Fitting an antibody to a polar loop on an Algoriphagus lipoprotein

The site on this Algoriphagus lipoprotein posed a problem of mixed chemistry. One loop placed asparagine amides and a serine hydroxyl beside nonpolar proline, valine and phenylalanine, with charged residues nearby. A binder had to cover the nonpolar surfaces while replacing the hydrogen bonds that the polar groups would otherwise make with water. Every structure and binding outcome described here was computed, not measured.

Target sequence: MKINYLVAFATMLVFSFSCQEKENPIQACGVENPVANLTWLNERVEELESTEFGRNYSYISEVLYQGQTLFMEGNCCPNCNSVFTYYDCQGNLFEDEIASTEVTENKLIWKSESSLCTVGE

Starting antibody variable domains: VH: EVQLVESGGGLVQPGGSLRLSCAASGFTLSSYSIHWVRQAPGKGLEWVASINTRADYTSYADSVKGRFTISADTSKNTAYLQMNSLRAEDTAVYYCARLDKDYDSYWYPSISSFPYWGQGTLVTVSS VL: DIQMTQSPSSLSASVGDRVTITCRASQSVGIAVAWYQQKPGKAPKLLIYSSSKLQSGVPSRFSGSRSGTDFTLTISSLQPEDFATYYCQQDFYEPFTFGQGTKVEIK

The predicted pose of the binder on its target:
Amino acid sequence: MKINYLVAFATMLVFSFSCQEKENPIQACGVENPVANLTWLNERVEELESTEFGRNYSYISEVLYQGQTLFMEGNCCPNCNSVFTYYDCQGNLFEDEIASTEVTENKLIWKSESSLCTVGE
Amino acid sequence: EVQLVESGGGLVQPGGSLRLSCAASGFTLSSYSIHWVRQAPGKGLEWVASINTRADYTSYADSVKGRFTISADTSKNTAYLQMNSLRAEDTAVYYCARLDKDYDSYWYPSISSFPYWGQGTLVTVSS
Amino acid sequence: DIQMTQSPSSLSASVGDRVTITCRASQSVGIAVAWYQQKPGKAPKLLIYSSSKLQSGVPSRFSGSRSGTDFTLTISSLQPEDFATYYCQQDFYEPFTFGQGTKVEIK
Repeated sequence: MKINYLVAFATMLVFSFSCQEKENPIQACGVENPVANLTWLNERVEELESTEFGRNYSYISEVLYQGQTLFMEGNCCPNCNSVFTYYDCQGNLFEDEIASTEVTENKLIWKSESSLCTVGE
Repeated sequence: EVQLVESGGGLVQPGGSLRLSCAASGFTLSSYSIHWVRQAPGKGLEWVASINTRADYTSYADSVKGRFTISADTSKNTAYLQMNSLRAEDTAVYYCARLDKDYDSYWYPSISSFPYWGQGTLVTVSS
Repeated sequence: DIQMTQSPSSLSASVGDRVTITCRASQSVGIAVAWYQQKPGKAPKLLIYSSSKLQSGVPSRFSGSRSGTDFTLTISSLQPEDFATYYCQQDFYEPFTFGQGTKVEIK
């Protein structure tokens, strides 16, 4: 005479969270192609295109600073001060001092077709 | 120690010529751009010309284009300003200055405008 | 060409005074403005670059600020050695242009 044991199997609760973050495509300031679709930026680009200096040496990048999208205007002029100017999404000058090491995700979004700069290449 | 020393100033008649020198020491001239800035007696500062030998680049103020030529001899670590067809309005103290910009740091430029100037050399253009 | 309009053209002040000099660019230059001090018979001395950055070896009583195309040099407590002429300069692109200068004189 043998006693049968029911083997209780432990139910292992495995919480598997599928981290499907639906990321929107990265769009600067809620728009695709900011040079075409942000009126202030389009106007700034037209302004830069209107001068020999702007066509030859100016460029604009989209950057990330402390989670915020900024537009960075620079130049590759050999003899010029290469300090960057930063604009927020509304086209206001971003007045905080920003060291170049504090910006990330640098993406060139404009230089003239006739540019002498090698940035973005 | 970074130093810039101008020489070659003097008295010259209108229509005459003069060559200024800017002797650099404490740095390699080809690693920076060199600029000439002038100051007429009792007046403000006026940028005149620049040379960047690494970029094979020169530039001039409109007031001197066609009359002045900036050049450099890297073997002598010296920049030059050849001034031709001189006019009375060219009378000034001429300074050379170094623009501090590091081309090796494209996305992280070293920038401090003109931290180094020479002592200046006086050019007087008069009859 | 970018015009730099500097004011005042001269001022008188006493040791210990707060001094403010302003410069307006005729168009955007970003933060690419420098400030220089010049004493008679001497070359200009760089004080401030990139509108607000203090050059090495310059006393902390000197400061610079920007609001749009308006730039300001401030001396928080004027010292005897600060009596000089001050120039702003845009150095964003050539031709580099200077303000007309501000002569700071002892009262």

Residues were numbered sequentially along each chain, without an antibody numbering scheme. In the starting model, heavy-chain Ser33, Ser50 and Asn52 and light-chain Glu94 hydrogen-bonded to target Asn79, while light-chain Asp91 held target Asn81. Each variant was made from the running best and compared with it.

The first variant combined heavy-chain S33R with light-chain Y93W, and predicted affinity decreased sharply. Heavy-chain Ser33, in CDR-H1, had bonded to target Asn79, and light-chain Tyr93, in CDR-L3, had rested on target Phe53 and Cys80. Both replacements were larger, so crowding was plausible, but the variant could not be placed reliably on the target.

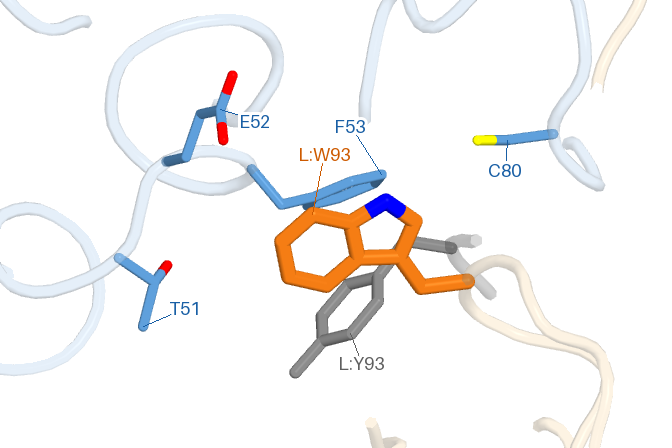
Light-chain Y93W near target Glu52, Phe53 and Cys80, with the old side chain gray, the new one orange and target residues blue. Only one of the repeated predictions is pictured each time, with dashes for its possible hydrogen bonds; the text counts only contacts that most of the models share.

Heavy-chain S50K and K101G together ranked far lower, with no trustworthy pose. Ser50, in CDR-H2, had been another partner of target Asn79. Heavy-chain Lys101, in CDR-H3, had bonded to target Ser82 and the backbone of Cys77 and Cys80. Glycine could not offer those bonds, and lysine may have been too long for the serine's place.

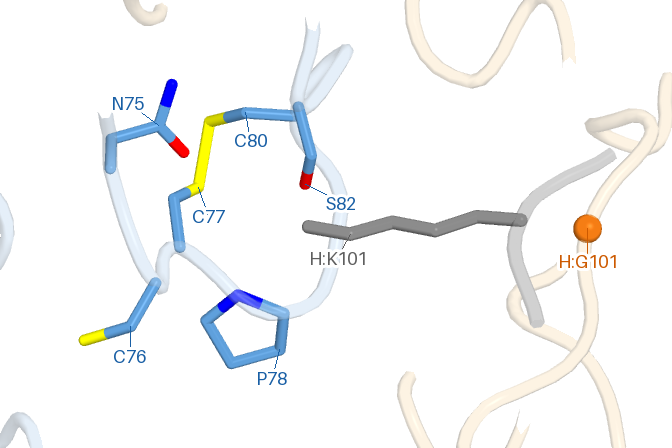
Heavy-chain K101G, overlaid on the earlier pose, near target Cys77, Cys80 and Ser82.

Pairing heavy-chain Y57N with Y106F was computed to be unfavorable. Heavy-chain Tyr57 had covered target Pro78 and Asn79, whereas Tyr106 only grazed the target. Losing the broad ring over the proline was a likely cost, though the resulting pose was too uncertain to confirm it.

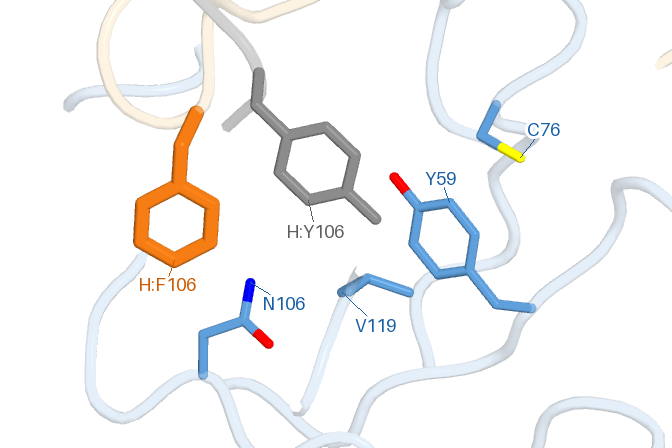
Heavy-chain Y106F, overlaid on the earlier pose, near target Tyr59, Cys76 and Val119.

With heavy-chain Y106D and light-chain F96L, predicted affinity increased. Heavy-chain Asp106 bonded to target Ser100 through its own backbone, which suggested a change in how CDR-H3 lay more than a need for negative charge. Light-chain Leu96, like the phenylalanine before it, only brushed target Asn79. Nearby, light-chain Tyr93 gained a bond to target Arg44, and light-chain Glu94 traded its bond to target Asn79 for packing on Phe53. This variant became the running best.

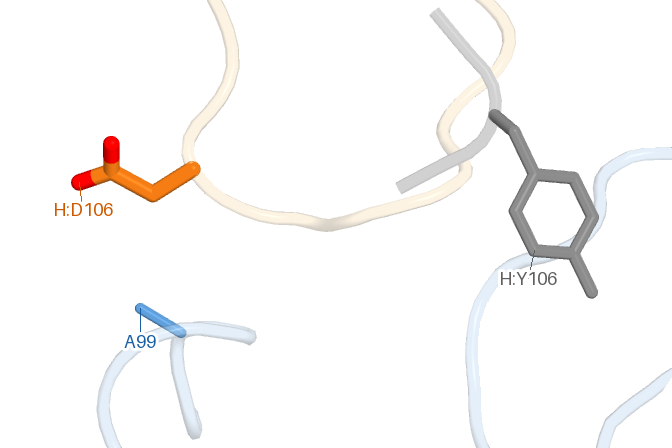
Heavy-chain Y106D near target Ala99, with the old binder overlaid on the new pose.

The predicted effect of heavy-chain S33A with S110Y was positive. Ala33 gave up the hydrogen bond to target Asn79 but still packed against it. In CDR-H3, heavy-chain Tyr110 reached target Val83, which serine had hardly met. Added nonpolar coverage may have outweighed the lost bond, although neither substitution was tried alone. Both were carried forward.

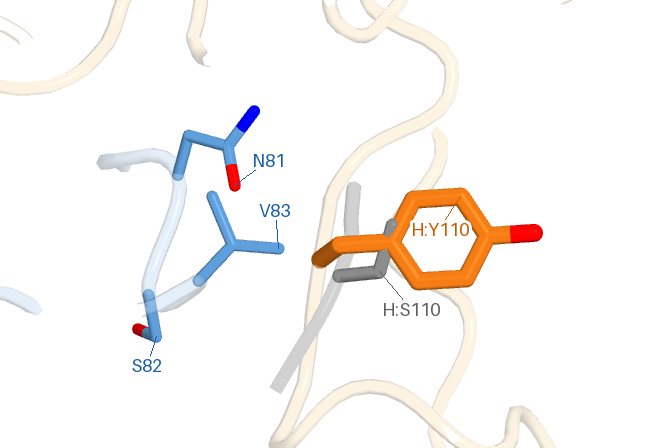
Heavy-chain S110Y near target Asn81, Ser82 and Val83.

Heavy-chain I51M with light-chain S50P was expected to hurt considerably. Both positions made only marginal contact before and after, yet heavy-chain Asp106 lost its backbone-to-backbone bond with target Ser100. Proline restricts backbone geometry and methionine packs differently from isoleucine, so either might have disturbed the CDRs indirectly.

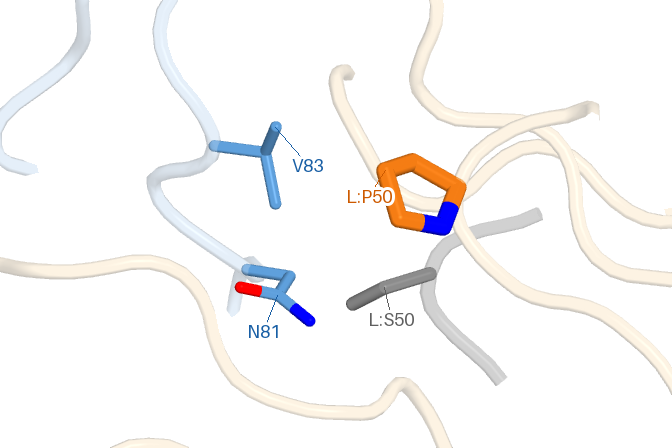
Light-chain S50P near target Asn81 and Val83.

Next came heavy-chain Y110F with light-chain V29H, which ranked much lower and gave no dependable pose. Phenylalanine kept the ring that had met target Val83 and dropped only the hydroxyl. Light-chain Val29, in CDR-L1, had scarcely reached target Thr85, but a polar histidine there may have upset the loop's own packing. The two effects could not be separated.

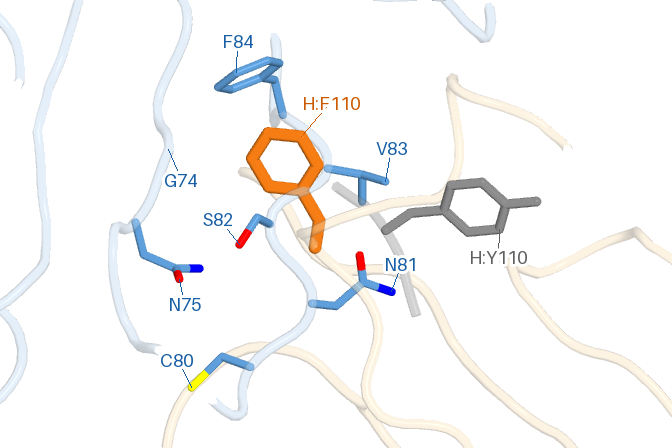
Heavy-chain Y110F, overlaid on the earlier pose, near target Asn81, Ser82, Val83 and Phe84.

Predicted affinity decreased with heavy-chain P109Y and Y110S. Pro109 had packed against target Ser82, while its tyrosine replacement only skimmed target Ser100 and Thr101. Heavy-chain Ser110 kept no lasting contact. Moving the ring one position thus sacrificed packing on both target Ser82 and Val83, and removing proline probably loosened CDR-H3.

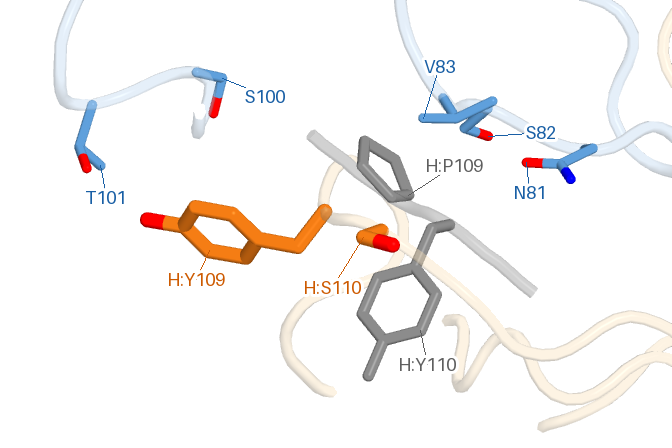
Heavy-chain P109Y and Y110S near target Ser82, Val83, Ser100 and Thr101.

Light-chain G30S with F92K was computed to be favorable. Gly30 had offered a backbone bond to target Thr85, whereas serine packed on target Val83 and bonded to the backbone of Phe84. Light-chain Phe92 had lain against target Glu73 and Gly74, with a backbone bond to Asn75. Lysine instead packed on target Val83 and bonded to Thr85. Each new side chain combined carbon surface with a polar tip, which appeared to suit this mixed patch. Heavy-chain Tyr110 exchanged its Val83 contact for a backbone bond to target Ser82, and heavy-chain framework Lys65 gained a salt bridge with target Glu52. This became the running best.

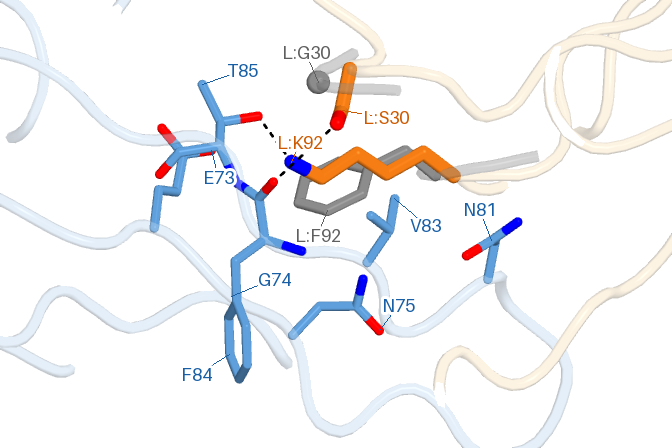
Light-chain F92K and G30S near target Glu73, Val83, Phe84 and Thr85.

The predicted effect of heavy-chain Y57L with Y108E was strongly negative. Leu57 still touched target Pro78 but no longer covered target Tyr57 or Asn79. Heavy-chain Tyr108 had spanned target Val83, Phe84 and Ser100, and glutamate, a poor match for that largely nonpolar surface, found no stable partner. Heavy-chain Lys101 recovered its starting hydrogen bonds, which evidently did not compensate.

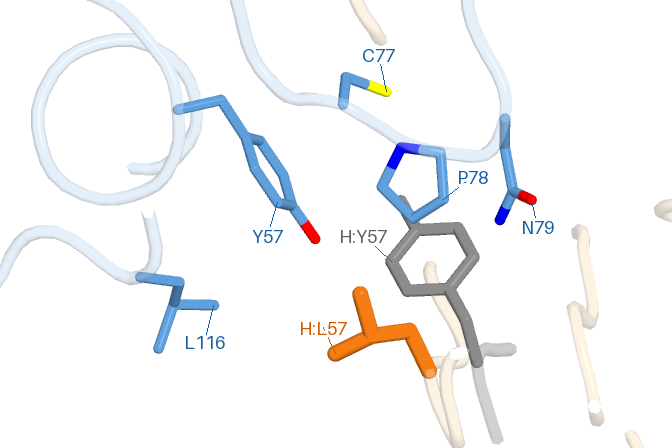
Heavy-chain Y57L near target Tyr57, Pro78 and Asn79.

Heavy-chain Y103L with light-chain S30T ranked far lower. Neither residue at heavy-chain 103 held a persistent contact. Light-chain Thr30 packed on target Thr85 in place of serine's contacts with Val83 and Phe84, and the bond from light-chain Lys92 to target Thr85 disappeared. Threonine's extra methyl group may have spoiled a close fit, and a new salt bridge from light-chain Lys53 to target Glu97 did not rescue the variant.

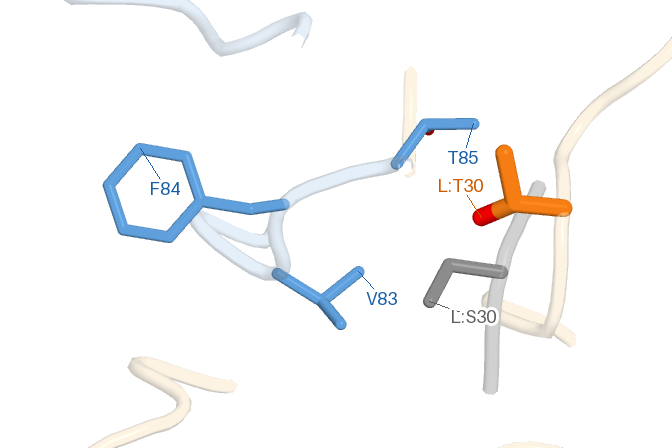
Light-chain S30T near target Val83, Phe84 and Thr85.

A large decrease in predicted affinity followed heavy-chain I51V with light-chain S30G. Heavy-chain position 51 stayed at the margin of target Asn79. Light-chain Gly30 lost the contacts with target Val83 and Phe84, the pose shifted, and the heavy-chain Lys65 salt bridge was lost. Glycine seemed to offer too little here and threonine too much, although each came with another substitution.

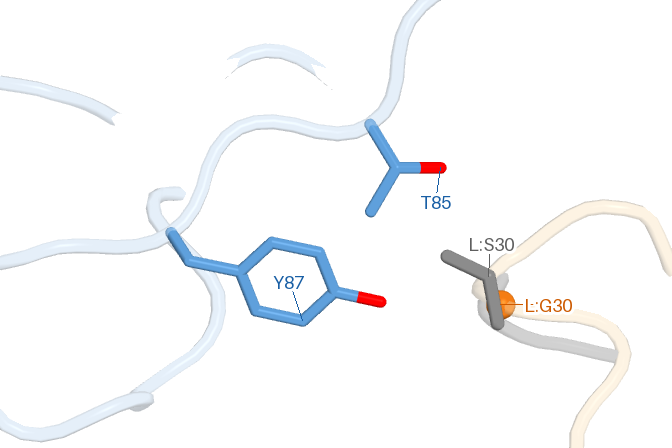
Light-chain S30G near target Thr85 and Tyr87, with the old binder overlaid on the new pose.

Heavy-chain Y103L with light-chain D91E was computed to be highly unfavorable. Glu91 kept the backbone bond and packing with target Asn81 but lost the side-chain hydrogen bond, as though the longer acid overshot the amide. Heavy-chain Leu103 again had no lasting contact. Since both variants containing it fell steeply, it may have carried a cost that the contacts did not explain.

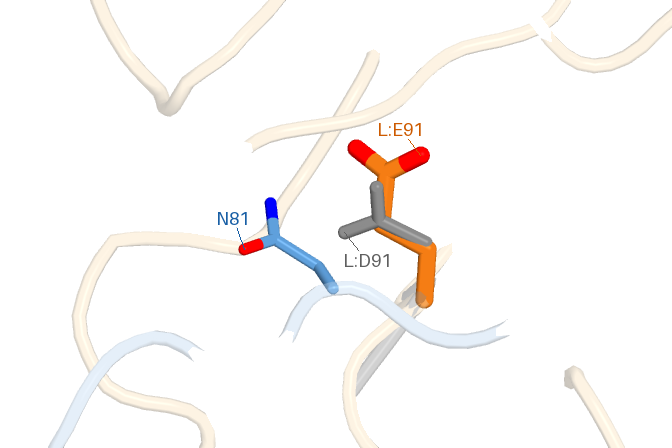
Light-chain D91E near target Asn81.

Combining heavy-chain I111Y with light-chain Y93S was expected to hurt substantially. Heavy-chain position 111 remained on the fringe of target Asn81. Light-chain Tyr93 had packed on target Phe53 while bonding to Arg44 and Glu73. Serine kept some packing but lost those bonds, presumably because its hydroxyl could not reach as far. Heavy-chain Tyr108 also lost contact with target Phe84.

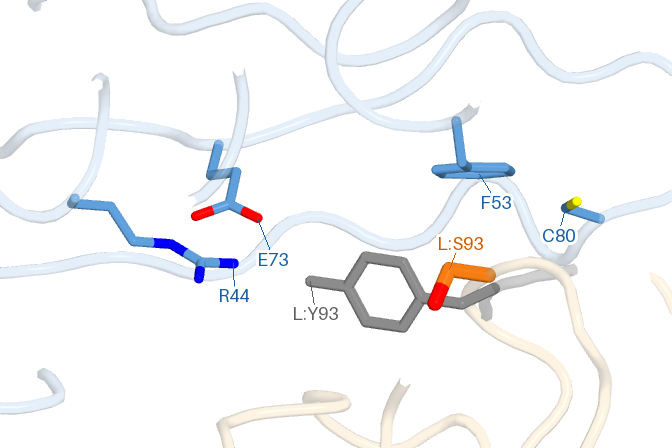
Light-chain Y93S near target Arg44, Phe53 and Glu73.

Heavy-chain Y110R with light-chain D91Y sharply decreased predicted affinity, leaving no reliable pose. Heavy-chain Tyr110 had packed on target Cys80 and Ser82 and made backbone bonds to the latter, and light-chain Asp91 had held neighboring target Asn81. A long cation and a bulky ring probably fitted poorly against this closely contacted stretch.

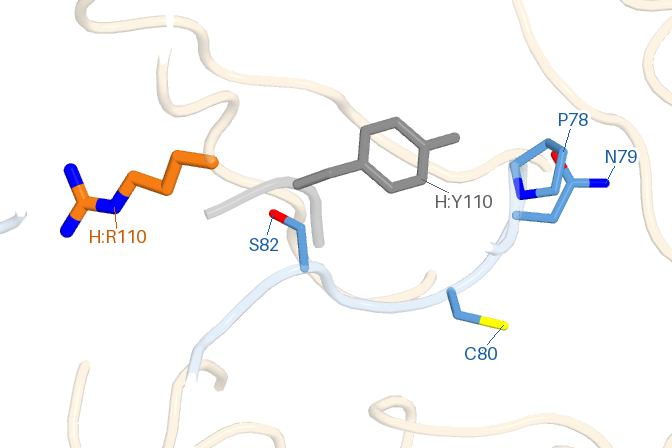
Heavy-chain Y110R, overlaid on the earlier pose, near target Asn79, Cys80 and Ser82.

For heavy-chain P109D with light-chain K92L, the predicted effect was negative. Heavy-chain Asp109 lost proline's packing on target Ser82. Light-chain Leu92 packed on target Asn81 and Val83 but had no polar tip for Thr85, and light-chain Ser30 slipped off target Val83. Nonpolar contact alone seemed a poor exchange.

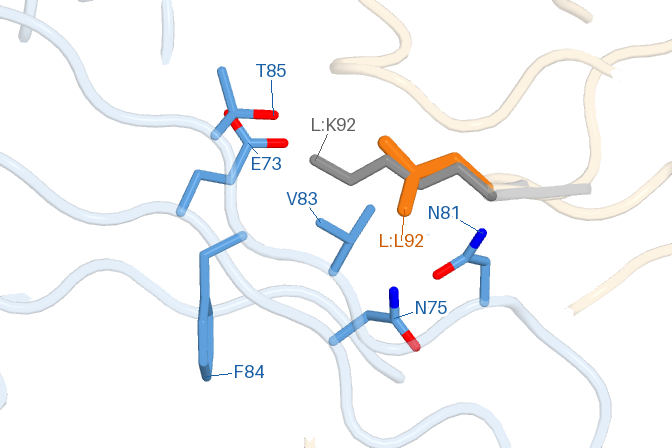
Light-chain K92L near target Asn81, Val83 and Thr85.

The best design overall carried heavy-chain S33A, Y106D and S110Y with light-chain G30S, F92K and F96L. It ranked far higher than the start, and its interface was predicted with confidence.

Final sequence: VH: EVQLVESGGGLVQPGGSLRLSCAASGFTLSSYAIHWVRQAPGKGLEWVASINTRADYTSYADSVKGRFTISADTSKNTAYLQMNSLRAEDTAVYYCARLDKDYDSDWYPYISSFPYWGQGTLVTVSS VL: DIQMTQSPSSLSASVGDRVTITCRASQSVSIAVAWYQQKPGKAPKLLIYSSSKLQSGVPSRFSGSRSGTDFTLTISSLQPEDFATYYCQQDKYEPLTFGQGTKVEIK

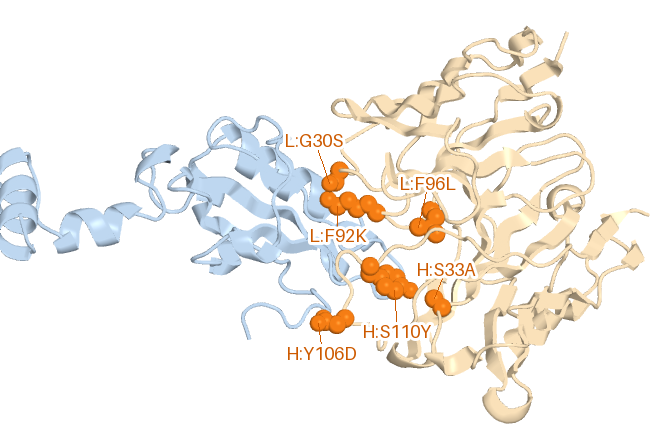
The final complex, with the target pale blue, the binder pale orange and the side chains that differ from the start as orange spheres.

Because substitutions came in pairs, preferences at single positions remained inferences. The predictions favored a close fit along the target loop from Pro78 to Thr85. Target Asn79 was best served by small residues, heavy-chain Ala33, Ser50 and Asn52, and target Asn81 by the short acid of light-chain Asp91. Tyrosines were favored at heavy-chain 57 over target Pro78, at heavy-chain 108 over target Val83 and Phe84, and at light-chain 93, which bridged target Phe53, Arg44 and Glu73. Heavy-chain Pro109 and Tyr110 suited target Ser82, while light-chain Ser30 and Lys92 supplied both packing and hydrogen bonds from target Val83 to Thr85.

The predictions argued against long or bulky replacements beside the target's asparagines, against giving up those tyrosines or the proline, and against assuming that positions with little target contact, such as heavy-chain 51 and 103, were free to change.